Designing a minibinder against CpaE

The target is the pilus assembly protein CpaE from Actinomycetes, possibly a single domain of it.

Target sequence: MITVEQAKRLRKAGALWVPGAGDRFLVPDRDMDDDVFVVSDMTVEVHDYPGGKVIGFNGTTEWALDSIEQREVIWLPREEQLRTLLGNQFVSLTATGDGYTVRTQAGEYTATDAEQAYAEALLDLLEG

Starting minibinder sequence: HSYIFSIMLSLISQVEDNDLRLFFFLAFRAFRRRVENGELELTRETVKSFFEKRFKKFAKRAKDFNIDIDEKEKEFSEVMKKILKHFN

A model of the two together, with the target as the first chain:
Amino acid sequence: MITVEQAKRLRKAGALWVPGAGDRFLVPDRDMDDDVFVVSDMTVEVHDYPGGKVIGFNGTTEWALDSIEQREVIWLPREEQLRTLLGNQFVSLTATGDGYTVRTQAGEYTATDAEQAYAEALLDLLEG
Amino acid sequence: HSYIFSIMLSLISQVEDNDLRLFFFLAFRAFRRRVENGELELTRETVKSFFEKRFKKFAKRAKDFNIDIDEKEKEFSEVMKKILKHFN
Repeated sequence: MITVEQAKRLRKAGALWVPGAGDRFLVPDRDMDDDVFVVSDMTVEVHDYPGGKVIGFNGTTEWALDSIEQREVIWLPREEQLRTLLGNQFVSLTATGDGYTVRTQAGEYTATDAEQAYAEALLDLLEG
Repeated sequence: HSYIFSIMLSLISQVEDNDLRLFFFLAFRAFRRRVENGELELTRETVKSFFEKRFKKFAKRAKDFNIDIDEKEKEFSEVMKKILKHFN
């Protein structure tokens, strides 16, 4: 899984998230912000409006406390989502003895976890 | 208050069910804010009533989505028992 630090950098760099079932996210909190949650039909409702999507947690907008804007939530993209965001910049993924190397048209990015290698590649593209 | 809140967060982080864990986390954030703002006192009774009232709404939503609530209700009760042990 990508690191919390990588995920925070991706959001800051403007990585676009269209929430869907099975997507991983965290909710920043001063005392606990490394607990991972998964989008489900019961716990997260996505509402469309002209300014973007609003994510309702616990499934009720009657609770003022339960409406968290999508920008307050940090998406933890999966490997296939990171690869899709790289698009035609992606060249290859290579397993090594110690980890994985993602190659793009811009360079190579190595980590012990493949998703973390993909995340570094995407960060270089977006922060760039 | 920070000692009790730390215990509650630790117990909440151990909740197995994804939907229930998110429920507890968000309810806790709401509860903590009210206690810190002076709107609620931190007591056994306020913790019990605040979380149980909100769980009733959570359970109603599960029924609306045709989701079996029995295991979530069991885990909710177990977590509440652990939390309430830290009060007189």

All structures and binding effects here are computed, and would need experiments to confirm them.

The first variant carries R61H, which is predicted to leave binding about as it is. In binder helix 3, Arg61 forms a salt bridge with target Glu45 and lies against Asn58 and Gly59. Histidine gives up the bridge but touches target Met42 and hydrogen-bonds to the Gly59 backbone, perhaps an even trade. The starting design remains the current lead.

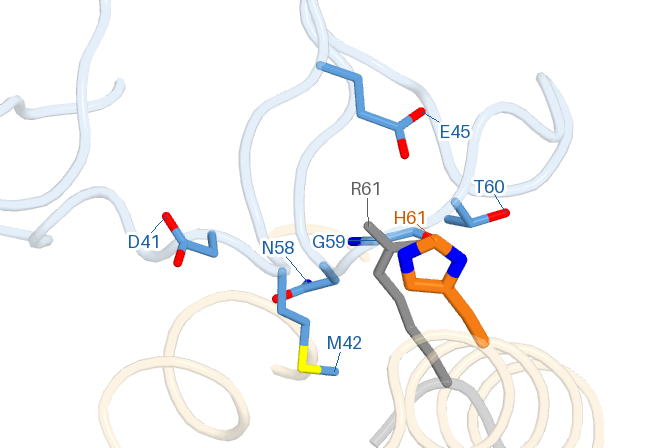
R61H near target Met42, Glu45 and Gly59, with the old side chain gray, the new one orange and target residues blue. Throughout, dashed lines are the polar contacts of just the one model drawn; the description keeps to bonds found in a majority of the models.

For E36T, the modelled effect on binding is neutral. Glu36, in binder helix 2, pairs with target Arg30, while threonine finds no lasting partner. Binder Arg32 also stops crowding the like-charged Arg30, which may offset the lost salt bridge. The replacement is not kept.

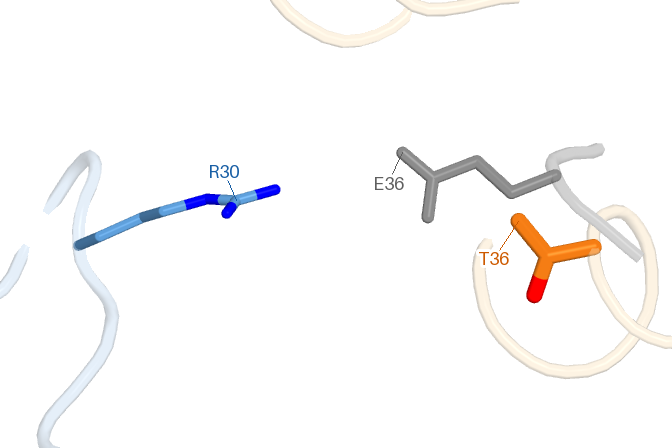
E36T beside target Arg30.

D19L is expected to strongly disfavor complex formation. Asp19, in binder helix 2, hydrogen-bonds to target Ser40 and rests against Met42. The variant cannot be placed reliably on the target, but leucine's inability to make that hydrogen bond is a plausible cause.

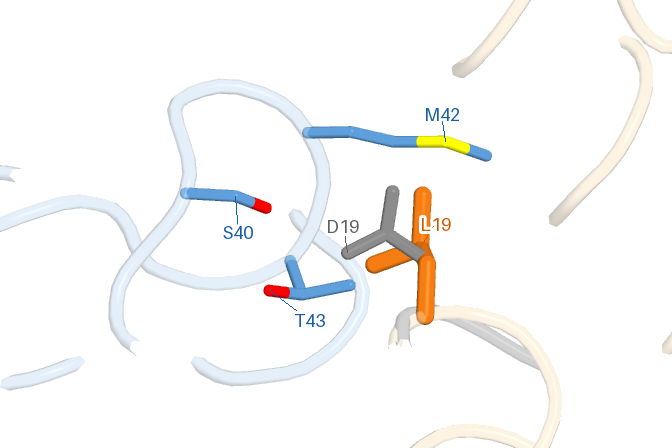
D19L overlaid on the current lead's pose, with target Ser40, Met42 and Thr43.

Predicted binding after L22Y is much weaker. Leu22, in binder helix 2, nestles among target Phe37, Thr43 and Phe57. Tyrosine may be too long or too polar for this largely hydrophobic patch, although the variant's structure is too uncertain to say.

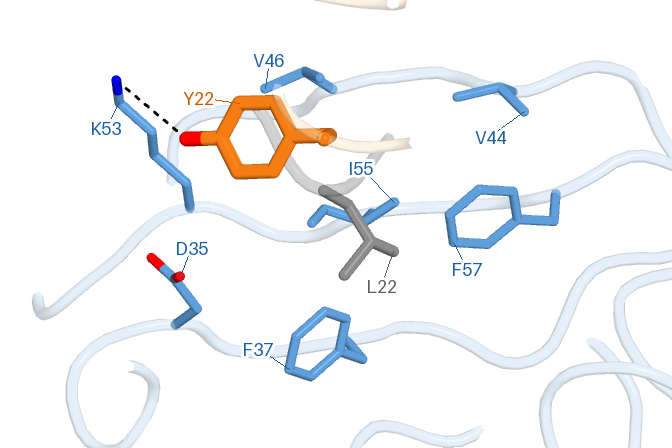
L22Y with target residues including Phe37, Val44 and Phe57.

Compared with the current lead, the binder carrying E36D and F58Y shows a predicted loss of affinity. The replacements shorten the acid that pairs with target Arg30 and add a hydroxyl to the helix 3 ring that leans on target Met42. No dependable binding arrangement emerges, and either change could be responsible.

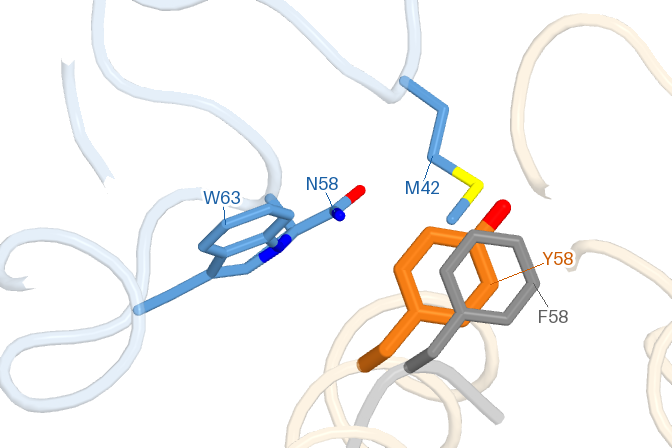
F58Y with target Met42, Asn58 and Trp63.

What E36D and F58L do to modelled binding is weaken it sharply. Again the binder's placement is uncertain. Since the previous variant shares E36D, the steeper drop suggests that leucine is a poorer substitute than an aromatic ring beside target Met42.

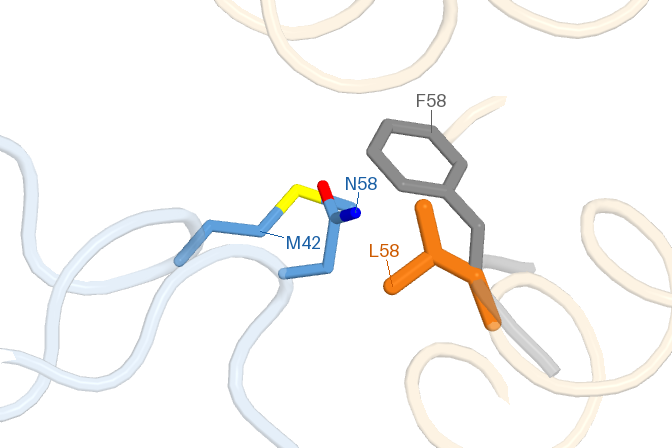
F58L overlaid on the current lead's pose, with target Met42 and Asn58.

For F58K alone, the prediction is very unfavorable. Lysine puts a flexible, charged chain where the binder's phenylalanine meets target Met42. Burying that charge would probably be costly, though there is no trustworthy structure to confirm it.

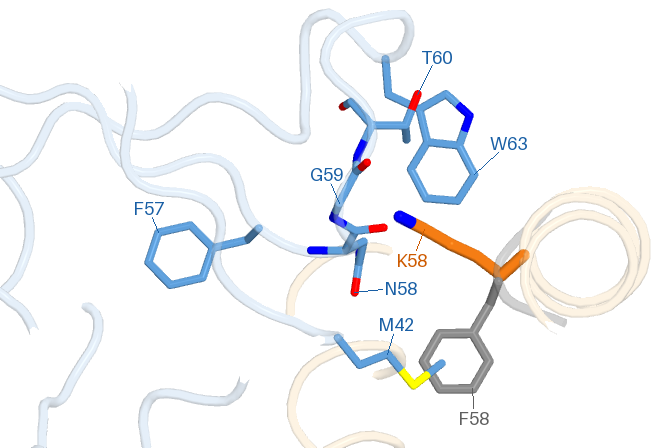
F58K overlaid on the current lead's pose, with target Met42, Phe57 and Trp63.

K57E is predicted to favor complex formation. Lys57, in binder helix 3, lies against target Trp63, whereas glutamate touches Thr61 and hydrogen-bonds to it. Binder Phe65 also comes into contact with target Met42. A carboxylate is a good hydrogen-bond acceptor, and the new bond may help seat the helix along this target loop. This variant becomes the current lead.

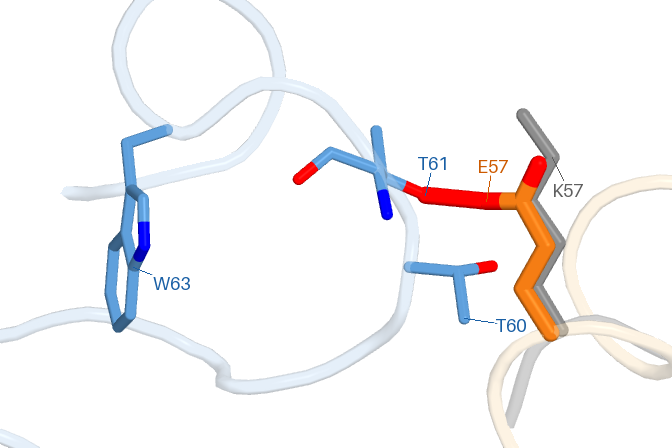
K57E with target Thr60, Thr61 and Trp63.

Computed binding after R54K and F58V is far weaker. In binder helix 3, Lys54 preserves arginine's salt bridge to target Asp66, but Val58 leaves target Met42 for Phe57. Binder Phe65 loses target Asp41 and Met42, and binder Glu57 no longer rests on Thr61. Removing the ring is the likelier cause, though the two replacements are not tested separately.

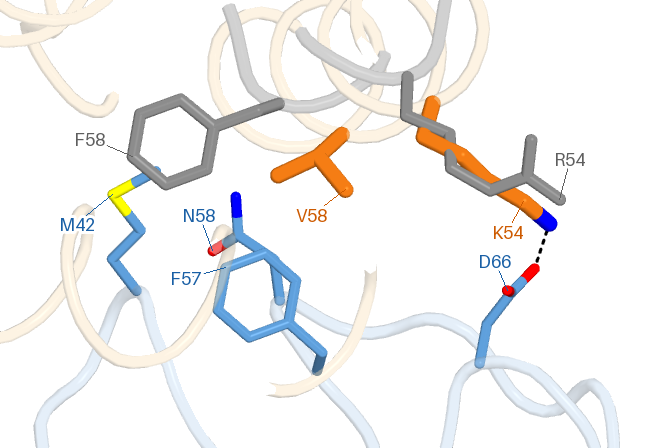
F58V and R54K with target Met42, Phe57 and Asp66.

Relative to the current lead, the F28Y variant shows a loss of predicted affinity. Phe28, in binder helix 2, has no stable contact with the target, and tyrosine adds a hydrogen bond to target Asp31. Binder Phe23 also reaches target Trp63, but binder Asp19 and Glu57 lose their packing against Thr43 and Thr61, respectively. The new bond, which must compete with water, may not repay those losses.

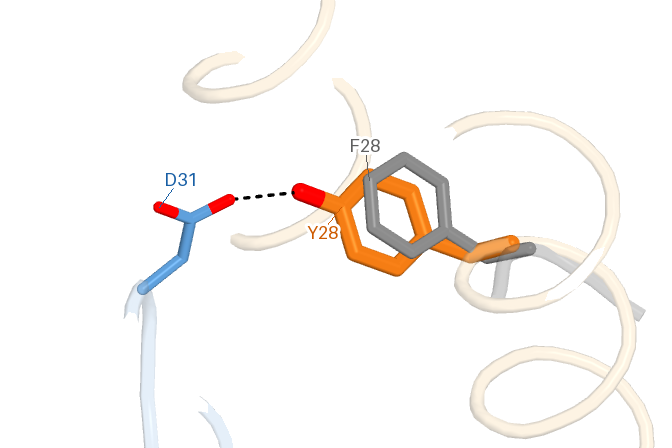
F28Y beside target Asp31.

I67K leaves predicted binding essentially as it is. Ile67, in a binder loop, touches target Met42. Lysine keeps that contact, presumably through its hydrocarbon stem, and adds a salt bridge to target Asp41, while binder Glu57 loses its packing on Thr61. The extra charge pair brings no net benefit, so Ile67 stays.

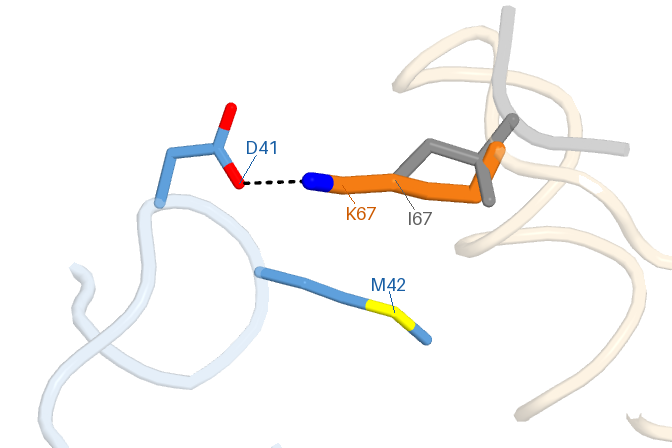
I67K with target Asp41 and Met42.

For F23M with F65L, the computed effect is favorable. In binder helix 2, Met23 reaches target Trp63, where phenylalanine has no consistent contact. In helix 3, Leu65 keeps its predecessor's contacts with target Asp41 and Met42. Elsewhere, binder Ser13 meets target Met32, binder Arg61 hydrogen-bonds to the Asp41 backbone, and binder Glu57 shifts its packing from Thr61 to Glu62. The slimmer side chains may let the helices settle more closely, but neither can be credited alone. Both are carried into the current lead.

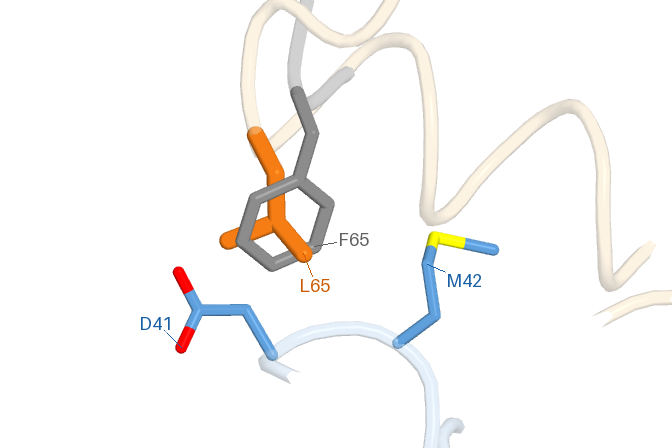
F65L with target Asp41 and Met42.

L26M is expected to disfavor complex formation by a wide margin. Leu26, in binder helix 2, sits against target Asn58 and Ile68, and methionine exchanges Asn58 for Phe57. New contacts appear, including a salt bridge from binder Arg34 to target Glu62, but binder Asn18, Arg21 and Arg29 lose their packing against target Val38, Phe37 and Val27, respectively. Leucine's branched shape may be what keeps the helix seated.

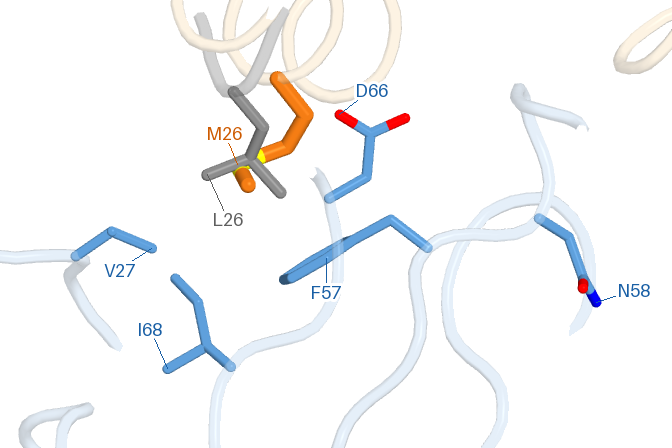
L26M with target Phe57, Asn58 and Ile68.

Modelled binding after F58M is much weaker. In the current lead, binder Phe58 spans target Met42 and Trp63, while methionine holds only Met42. Binder Ser13 also loses target Met32, and binder Arg29 loses Val27 and its salt bridge to Asp29. Hydrophobicity alone seems insufficient here, and the broad, flat ring probably matters.

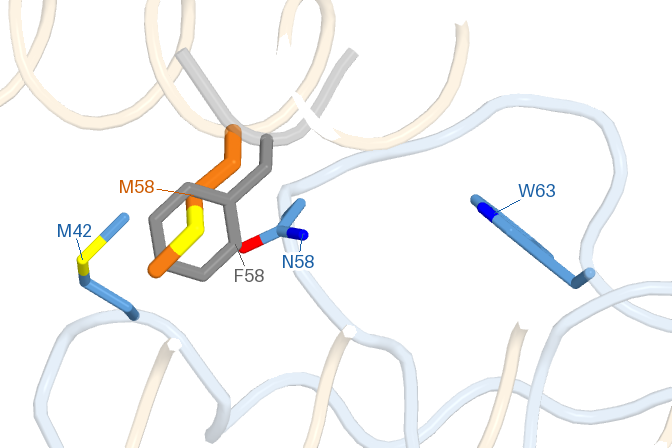
F58M with target Met42, Asn58 and Trp63.

Against the current lead, the binder carrying K53E and F55Y shows no appreciable change in predicted affinity. Both positions are in helix 3, where Lys53 only grazes target Glu62 and Phe55 makes no persistent target contact. Neither new residue engages the target, which probably explains the indifference. Neither is kept.

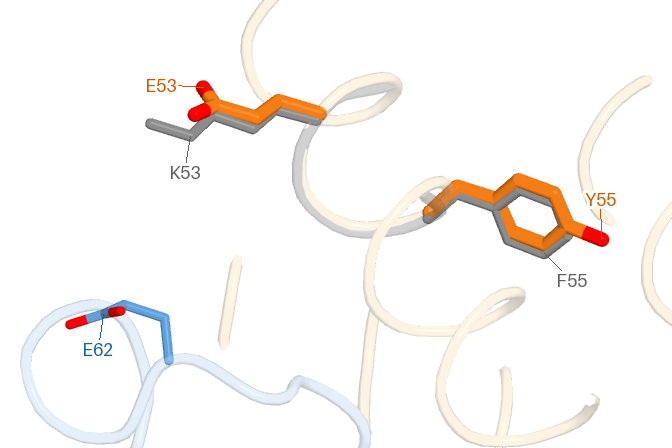
K53E and F55Y with target Glu62.

What F25W does to computed binding is weaken it greatly. The binder's Phe25, in helix 2, fits among target Val27, Asp29, Met32 and Phe37. Tryptophan loses Val27, while binder Arg29 loses Val27 and its Asp29 salt bridge, and binder Glu57 parts from Glu62. The larger ring appears to overfill the site.

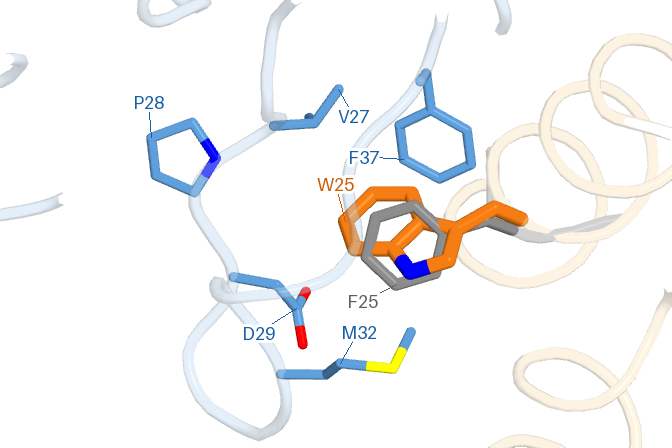
F25W with target Val27, Asp29, Met32 and Phe37.

For A27Y with R32D, the prediction is strongly unfavorable. In binder helix 2, Ala27 just brushes target Asp66, while Arg32 forms salt bridges with target Asp29 and Asp31. Neither new side chain holds a contact, the binder shifts, and its Arg21 loses the bridge to target Asp35. An acid facing an acidic loop is a likely problem, though tyrosine's bulk may contribute.

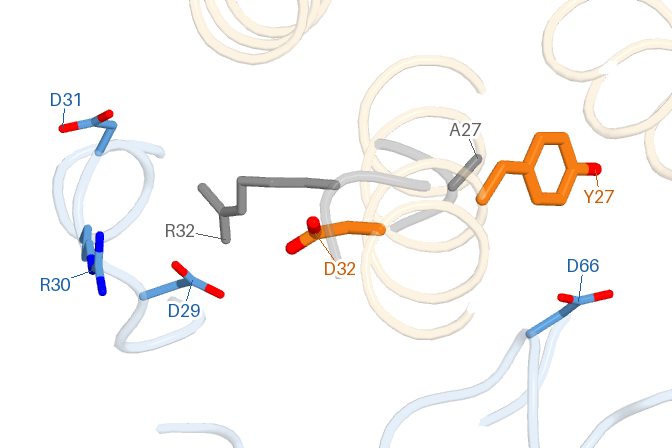
R32D and A27Y with target Asp29, Arg30, Asp31 and Asp66.

E36F is predicted to work heavily against complex formation. The salt bridge to target Arg30 disappears and phenylalanine finds no partner. The binder moves, losing contacts with the target's Phe25, Met32 and Asp35. Threonine also drops the bridge yet is tolerated in the starting design, so the bulky hydrophobic ring may matter more than the missing charge.

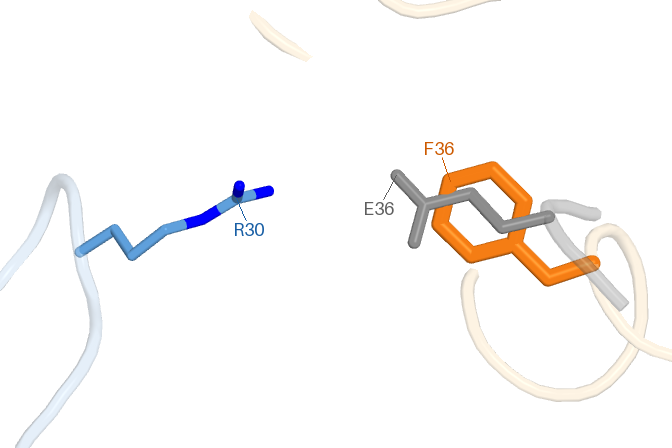
E36F beside target Arg30.

Expected binding after F25K and R61K is far weaker. Binder Lys25 gains a salt bridge to target Asp35 but lets go of Val27 and Asp29. Binder Lys61 retains target Met42 and the Glu45 bridge, yet lacks arginine's hydrogen bonds to the Asp41 and Val44 backbones. Either the missing ring or the thinner hydrogen-bond network could explain the drop.

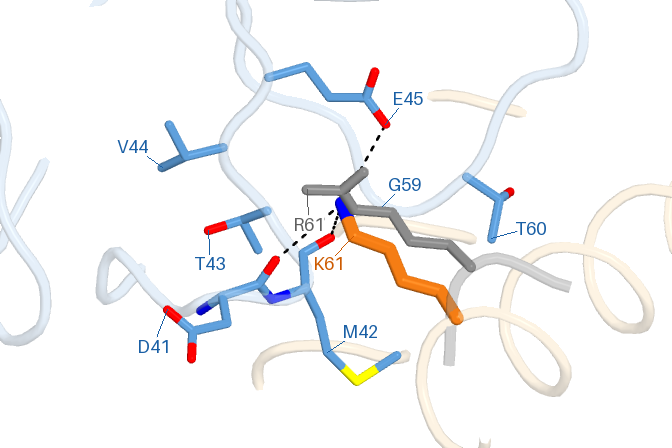
R61K with target Asp41, Met42, Val44 and Glu45.

The best design overall carries F23M, K57E and F65L. Its predicted binding is far better than that of the starting design, and its interface is modelled with confidence.

Final sequence: HSYIFSIMLSLISQVEDNDLRLMFFLAFRAFRRRVENGELELTRETVKSFFEKRFKEFAKRAKDLNIDIDEKEKEFSEVMKKILKHFN

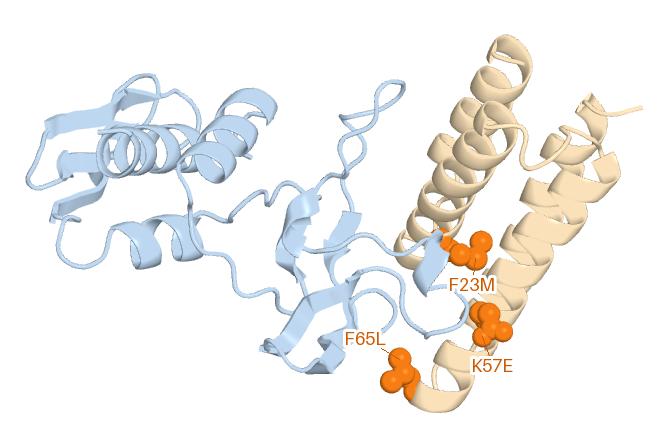
The final complex, with the target pale blue, the binder pale orange and side chains that differ from the start as orange spheres.

The predictions favor a binder whose helices 2 and 3 present closely fitted hydrophobic side chains. Binder Leu22 and Phe25 cover the patch around target Phe37, Leu26 meets target Ile68, and Phe58 spans target Met42 and Trp63. Binder Met23 and Leu65, favored as a pair, also lie against Trp63 and Met42, respectively.

Around that core, the favored design matches the target's polar groups. Binder Asp19 accepts a hydrogen bond from target Ser40, and glutamate is preferred to lysine at binder position 57. Binder arginines face the target's acids: Arg21 pairs with Asp35, Arg29 with Asp29, Arg32 with Asp29 and Asp31, Arg54 with Asp66, and Arg61 with Glu45. Not every charge pair seems essential, since histidine at 61 and threonine at 36 are each tolerated in the starting design.

The predictions argue against larger rings at binder positions 22 and 25, methionine at 26, replacing Phe58, leucine at 19, phenylalanine at 36, and probably an acid at 32. They favor preserving the shape of the hydrophobic core over adding hydrogen bonds or salt bridges at its edge.